# A helical minibinder against Dyadobacter DinB

The target is the putative damage-inducible protein DinB from Dyadobacter, and the binder is a miniprotein of 75 residues. Nothing here has been measured: every structure and outcome comes from computational prediction.

Target sequence, possibly one domain of the protein: MYQFLALFFLVAFPALAQQPPSDPFIKDELLRWENARNYTLAVVEALPESEFGFKPVAEEMDFSAQIVHLSDNILWLTSKFIAQKPASFSAKDYNGKGKKELIQLVNQTFDYAQASFASFPADKLSEEVDFAGQKMTRRRIFFLINDHLTHHRAQMIVYLRLQGIAPPKYVGW

Starting design: SSSSSGSLSEEEIQEEIQFTIDWMADVQEAMVGIMRILKESGGDSEADKQLKKILFKNFKRYVKLTIKLIKLLLQ

In silico complex, binder last:
């Protein structure tokens, strides 16, 4: 496995041995974010496309808008505080798109975020940044990104139940 | 997904090619980071076994994007 993957990457990434040291926090985040990805995708896949315009009350975003919004927040916070480079795509370009396109957006968003987390220089976890007029560590930004995702996924789970659909099994780890 | 219409411009095809290349670079970056973590941790814990599965999932994602890229280049 590793010899095949290492050969494949040596052609594409000759500086593999130059990566900064890892941290147990980053390892835990990668494990949790893979589960979070699969859980989020399962929620999105569970609703038939004909119901993507559903919202429980006029003040709420509909199901389609929830997908765009959670993706936009992940991209914004990741690109601003975690990533070495901006995302090459915008979640806002997916407004009005169908289920297939929105599933693509979620996959791209998680691929960008997970790449950014996997390559994050762990010695920067304690570095302070300014968010909303408060100083906080970049580690707390990781918590914020997860909190926003959890918040919107939980709203979408309620939409599923209101449509008579049993949501996917809880995976918080 | 790629368009099947003859109305798609060369500029739109080139944008989709670049989009796919950029997406593949992200998946590659994830795999490199995971391989580094596994090298440092020794690869033997239960968490490391889960990371190996994630590494393989990323490899499958990369292969799917490669196939998409080949189809775009052959249009």
């Amino acid at each position: 496995m590793y010899q095949f993957l290492a050969l494949f990457f040596l052609v594409a990434f000759p500086a593999l041995a130059q990566q900064p040291p890892s941290d147990p926090f980053i390892k835990d985040e990668l494990l949790r974010w893979e589960n979070a990805r699969n859980y989020t995708l399962a929620v999105v896949e569970a609703l038939p496309e004909s119901e993507f315009g559903f919202k429980p009350v006029a003040e709420e975003m509909d199901f389609s808008a929830q997908i765009v919004h959670l993706s936009d927040n992940i991209l914004w916070l990741t690109s601003k505080f975690i990533a070495q480079k901006p995302a090459s795509f915008s979640a806002k370009d997916y407004n009005g798109k169908g289920k297939k396109e929105l599933i693509q957006l979620v996959n791209q968003t998680f691929d960008y975020a997970q790449a950014s987390f996997a390559s994050f220089p762990a010695d920067k976890l304690s570095e302070e940044v300014d968010f909303a007029g408060q100083k906080m560590t970049r580690r707390r930004i990781f918590f914020l990104i997860n909190d926003h995702l959890t918040h919107h996924r939980a709203q979408m789970i309620v939409y599923l139940r209101l449509q008579g659909i049993a949501p996917p099994k809880y995976v918080g780890w | 997904s790629s368009s099947s219409s003859g109305s798609l411009s060369e500029e739109e095809i080139q944008e989709e090619i670049q989009f796919t290349i950029d997406w593949m670079a992200d998946v590659q970056e994830a795999m490199v980071g995971i391989m580094r973590i596994l090298k440092e941790s020794g690869g033997d814990s239960e968490a490391d076994k889960q990371l190996k599965k994630i590494l393989f999932k990323n490899f499958k994602r990369y292969v799917k994007l490669t196939i998409k890229l080949i189809k775009l280049l052959l249009q």

The site on the target is mostly helical. One side includes Gln104, Gln108, Asp111 and Ala115, along with the loop residues Lys85 and Ser88. The other runs from a loop around Ser22 into a helix bearing Lys27, Leu31, Glu34 and Arg37. In the starting design, the binder's first helix lies along the Gln108 side and reaches the Ser22 loop, while its second helix follows the target from Lys27 to Arg37. Each variant makes one change to the best design so far and is compared with it.

## 1. A47S

Replacing Ala47 with serine in the binder's second helix gives a better predicted binder. The alanine only grazes the target's Lys27 and Leu31, whereas the serine forms a hydrogen bond with Lys27. The gain probably comes from the hydroxyl, which offers the lysine a polar partner while adding little bulk. A47S is carried forward.

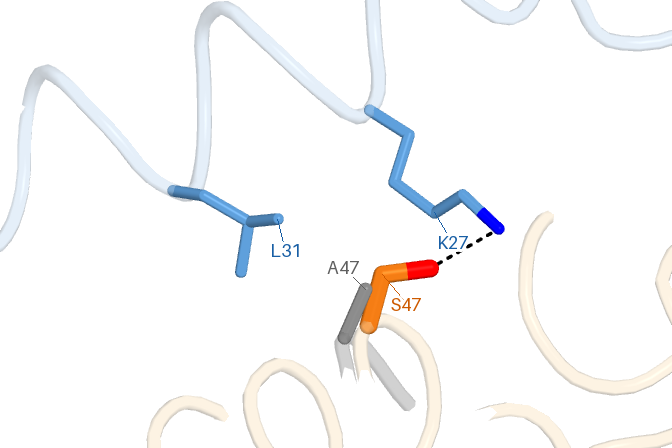
The A47S change, with the old side chain in gray, the new one in orange, and the target's Lys27 and Leu31 in blue. Only one of the repeated predictions is pictured each time, with dashes for its possible hydrogen bonds; the text goes by what most predictions agree on, which may be fewer bonds.

## 2. V32T

With V32T, in the first helix, predicted binding is about the same. Valine rests against the target's Leu16, and threonine does likewise. Both are branched at the beta carbon and similar in size, so shape may matter more here than the difference between a methyl and a hydroxyl. The binder keeps Val32.

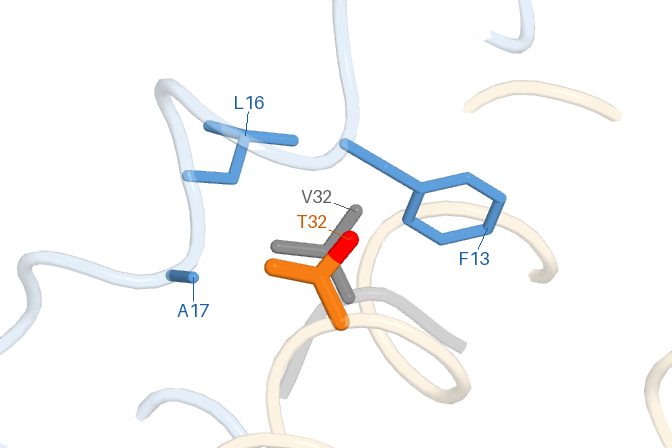
V32T beside the target's Phe13, Leu16 and Ala17.

## 3. M31W

The M31W variant is neither a better nor a poorer predicted binder. Met31, in the binder's first helix, has no consistent partner, while tryptophan reaches the target's Phe8 and Ala12. Nearby, the binder's Gln28 gains a hydrogen bond to the backbone of target Phe8 and a contact with target Val11, and the binder's Val32 meets target Ala12. Extra contact with this hydrophobic N-terminal stretch brings no evident benefit, and the change is dropped.

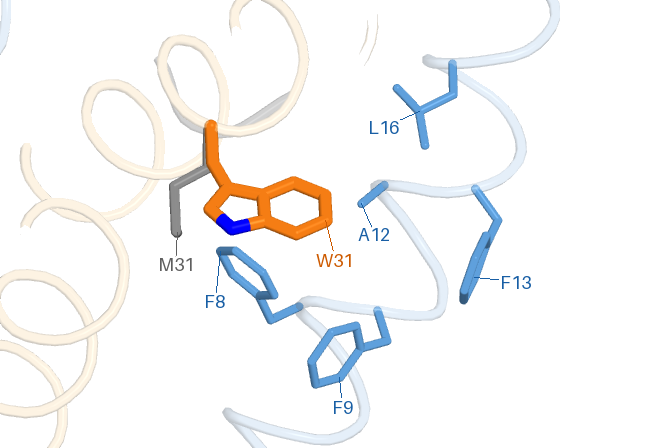
M31W with the target's Phe8, Phe9, Ala12, Phe13 and Leu16.

## 4. A30P

Proline in place of the binder's Ala30 makes a far poorer predicted binder. The alanine sits within the first helix, against the target's Ala115. Proline keeps that contact and adds the target's Gln114, and the binder's Asp26 now also meets Ala115, but the binder's Glu29 loses its salt bridge to target Lys85.

Proline lacks the amide hydrogen that a helical backbone needs for hydrogen bonding. A likely explanation is that it distorts a helix carrying much of the interface, with the shifted contacts as symptoms. Alanine stays.

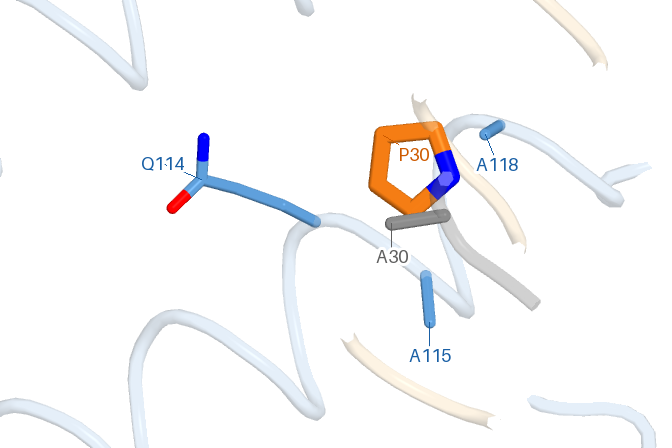
A30P facing the target's Gln114, Ala115 and Ala118.

## 5. F56I

F56I, in the second helix, leaves predicted binding essentially unchanged. Neither phenylalanine nor isoleucine makes lasting contact with the target, so exchanging one hydrophobic side chain for another presumably matters little to the interface. The change is not kept.

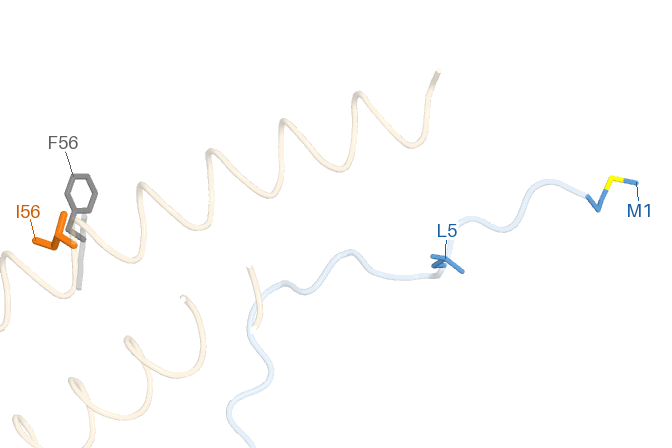
F56I, shown with the target's Met1 and Leu5.

## 6. E29I

The E29I change produces a comparable predicted binder. Glu29, in the binder's first helix, forms a salt bridge with the target's Lys85, lies against its Ala115 and Ser119, and hydrogen bonds to that serine. Isoleucine retains only the Ala115 contact.

The polar interactions thus appear dispensable, perhaps because they do little more than repay the cost of drawing a carboxylate out of water. This also suggests that the lost salt bridge alone does not explain the A30P result. The glutamate remains.

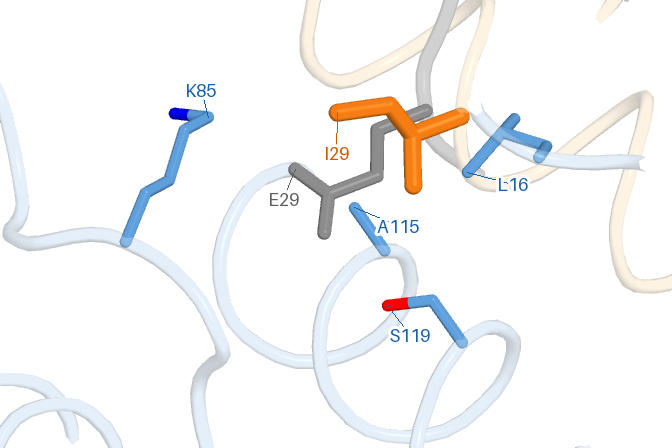
E29I among the target's Leu16, Lys85, Ala115 and Ser119.

## 7. Y62W

Predicted binding holds about level with Y62W. Tyr62, in the binder's second helix, leans on the target's Phe8, while the larger tryptophan finds no regular partner. Contact with Phe8 has now been both added and removed without clear effect, which suggests that it is peripheral to the site. The tyrosine is retained.

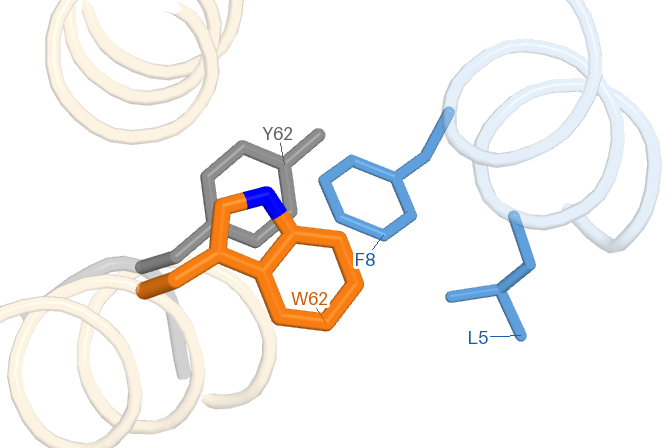
Y62W near the target's Leu5 and Phe8.

## 8. I37N

Changing the binder's Ile37 to asparagine yields a poorer predicted binder. From the first helix, isoleucine lies against the target's Lys27. Asparagine merely brushes that lysine and the target's Ser22, Asp23, Ile26 and Leu30, and the binder's Ser47 loses its hydrogen bond to Lys27.

Lysine has a long hydrocarbon stem beneath its charged tip. Isoleucine plausibly supports that stem and helps position the tip, a role poorly suited to a polar amide. The change is discarded.

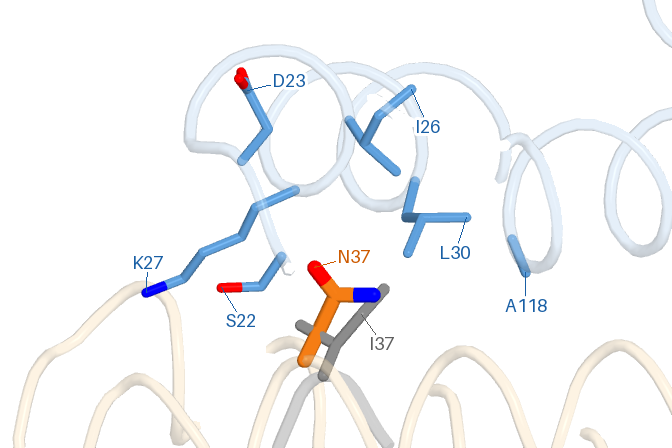
I37N with the target's Ser22, Asp23, Ile26, Lys27, Leu30 and Ala118.

## 9. I37P

At the same position, I37P is also a poorer predicted binder than the best design so far. Proline touches the target's Ser22 instead of Lys27. New contacts from the binder's Gln28 to target Ala12, and from the binder's Arg36 to target Ser22, do not compensate. Both replacements give up close packing against Lys27, pointing to a shared cause, although proline may strain the helix as well. The binder keeps Ile37.

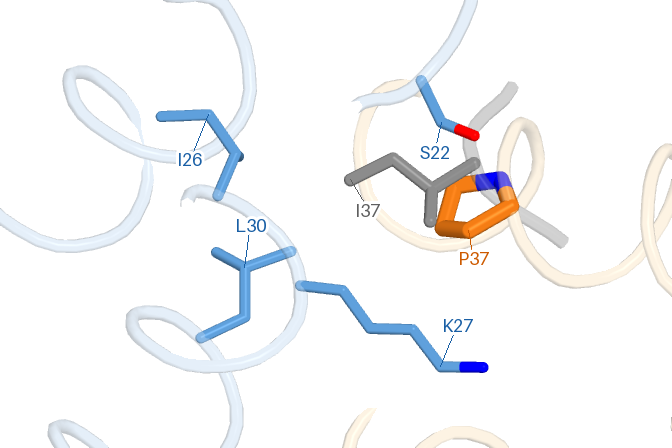
I37P beside the target's Ser22, Ile26, Lys27 and Leu30.

## 10. R36L

R36L makes no appreciable difference to predicted binding. Arg36, in the binder's first helix, contacts the target's Leu16 and Gln19, and leucine keeps only Gln19. Elsewhere, the binder's Met35 gains a contact with target Phe13, while the binder's Glu40 loses a hydrogen bond to target Ser22. These shifts may cancel, or each may be minor. The change is not adopted.

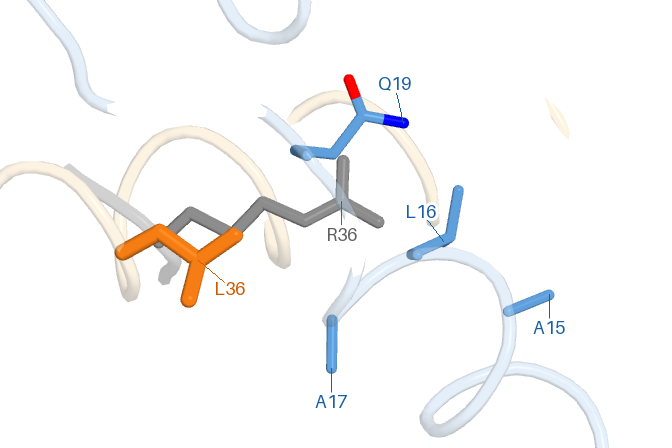
R36L alongside the target's Ala15, Leu16, Ala17 and Gln19.

## 11. Q50N

Shortening the binder's Gln50 to asparagine gives an equivalent predicted binder. Both amides only skim the target's Leu31 from the second helix, so there is apparently little to lose by removing a methylene group. The best design so far still carries A47S alone.

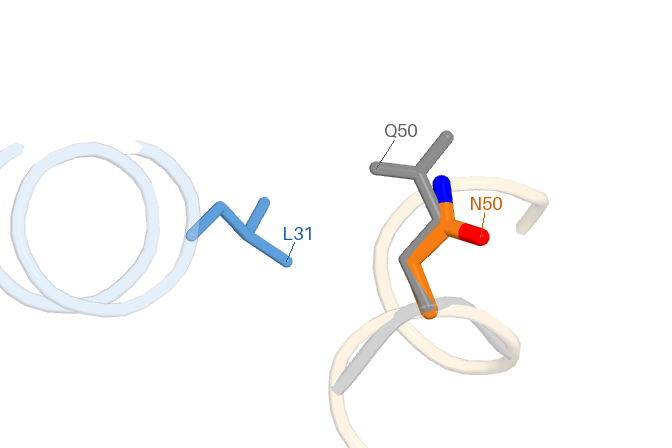
Q50N and the target's Leu31.

## 12. F19L

The F19L variant is a better predicted binder. Phe19, in the binder's first helix, rests on the target's Gln108, and leucine has the same partner, so the contacts alone do not explain the gain. A smaller aliphatic side chain may fit beside the glutamine more easily than a rigid ring. F19L is carried forward with A47S.

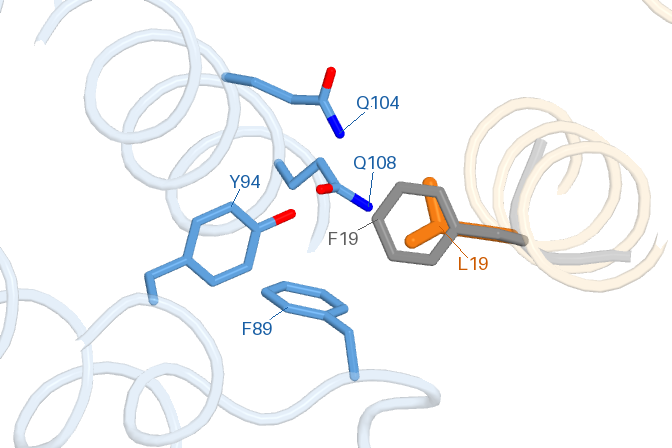
F19L with the target's Phe89, Tyr94, Gln104 and Gln108.

## 13. R61W

With tryptophan replacing Arg61 in its second helix, the design becomes a far poorer predicted binder. The arginine forms a salt bridge with the target's Glu34 and lies against the target's Arg37 despite their like charges. Tryptophan gives up both and instead hydrogen bonds to target Asp111. The binder's Lys57 now sits near the positive charge of Arg37, and the binder's Leu19 loses contact with target Gln108.

The lost salt bridge probably contributes, but an effect on the other helix suggests that the bulky ring also disturbs how the binder sits. This variant cannot separate the two explanations. Arginine stays.

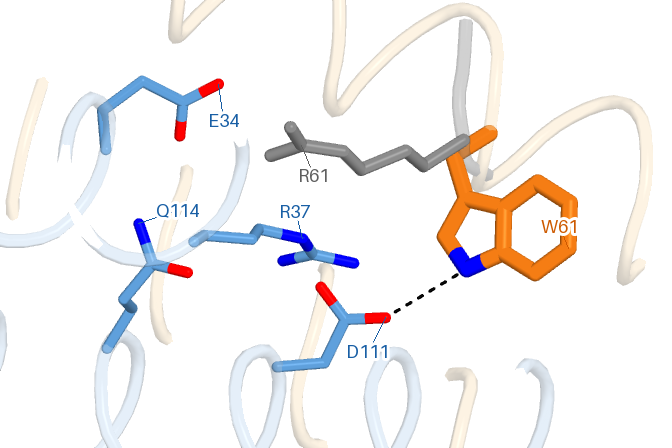
R61W among the target's Glu34, Arg37, Asp111 and Gln114.

## 14. R36K

As a predicted binder, R36K is on a par with the best design so far. In that design the binder's Arg36 lies against the target's Gln19, whereas lysine makes only glancing contact with Gln19 and the target's Leu16. Taken with R36L, this suggests that neither the charge nor the exact packing is critical here. The change is set aside.

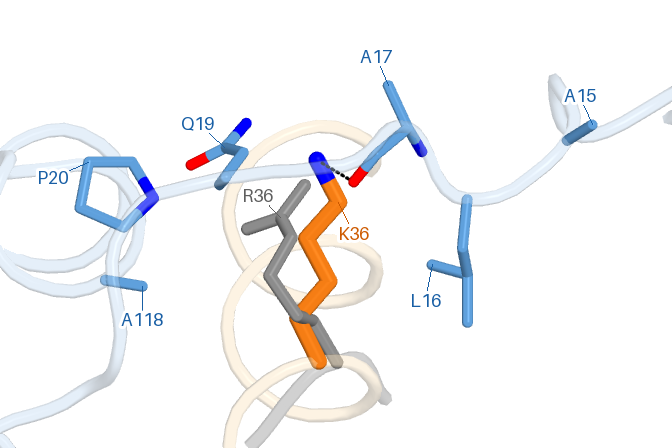
R36K near the target's Ala15, Leu16, Ala17, Gln19, Pro20 and Ala118.

## 15. D22Y

D22Y, in the first helix, results in a poorer predicted binder. Aspartate and tyrosine both contact the target's Ser88, so the contacts leave the decline unexplained. A large ring may suit this polar loop position less well than a short, charged side chain. The binder keeps Asp22.

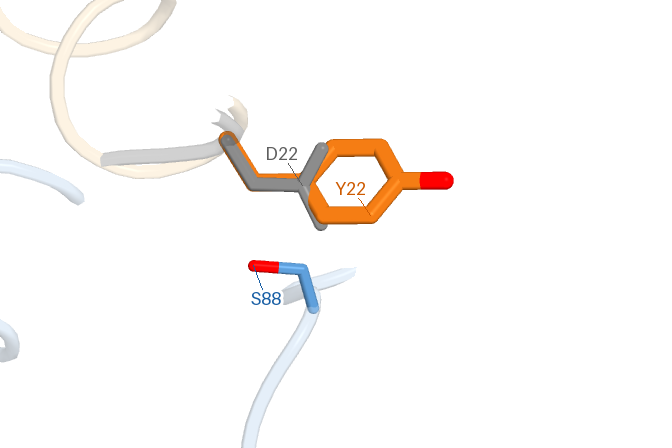
D22Y next to the target's Ser88.

## The final design

The best design overall carries A47S and F19L. It is a far better predicted binder than the starting design, and its interface is modelled with confidence.

Final sequence: SSSSSGSLSEEEIQEEIQLTIDWMADVQEAMVGIMRILKESGGDSESDKQLKKILFKNFKRYVKLTIKLIKLLLQ

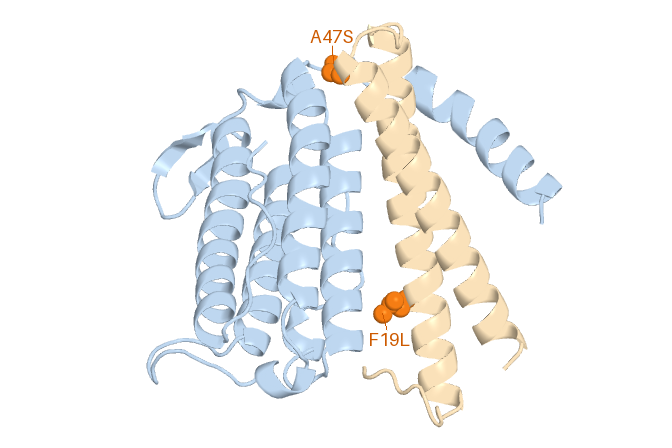
The final complex, with the target in pale blue, the binder in pale orange, and the side chains changed by F19L and A47S as orange spheres.

## What this target wants from a binder

The predictions favor two intact helices with well-fitted side chains. Around the target's Lys27, they favor a small hydrogen-bonding residue at binder position 47 and a branched hydrophobic one at 37, alongside a salt bridge from the binder's Asp48. Opposite the target's Glu34, arginine is strongly preferred to tryptophan at position 61. On the first helix, leucine is preferred to phenylalanine at 19, and aspartate to tyrosine at 22.

The modelled interface also rests on binder residues that no variant changes. Trp23 hydrogen bonds to target Asp111, Asp26 pairs with target Lys85, Leu51 and Ile54 cover target Leu31, and Lys57 pairs with target Glu34. Their individual importance is untested.

Binder positions 29, 31, 32, 36, 50, 56 and 62 tolerate the replacements tried, and added contact with the target's N-terminal stretch earns no clear predicted gain. The changes to avoid, as far as the predictions show, are proline at 30 or 37, a polar amide at 37, and a large aromatic ring at 22 or 61.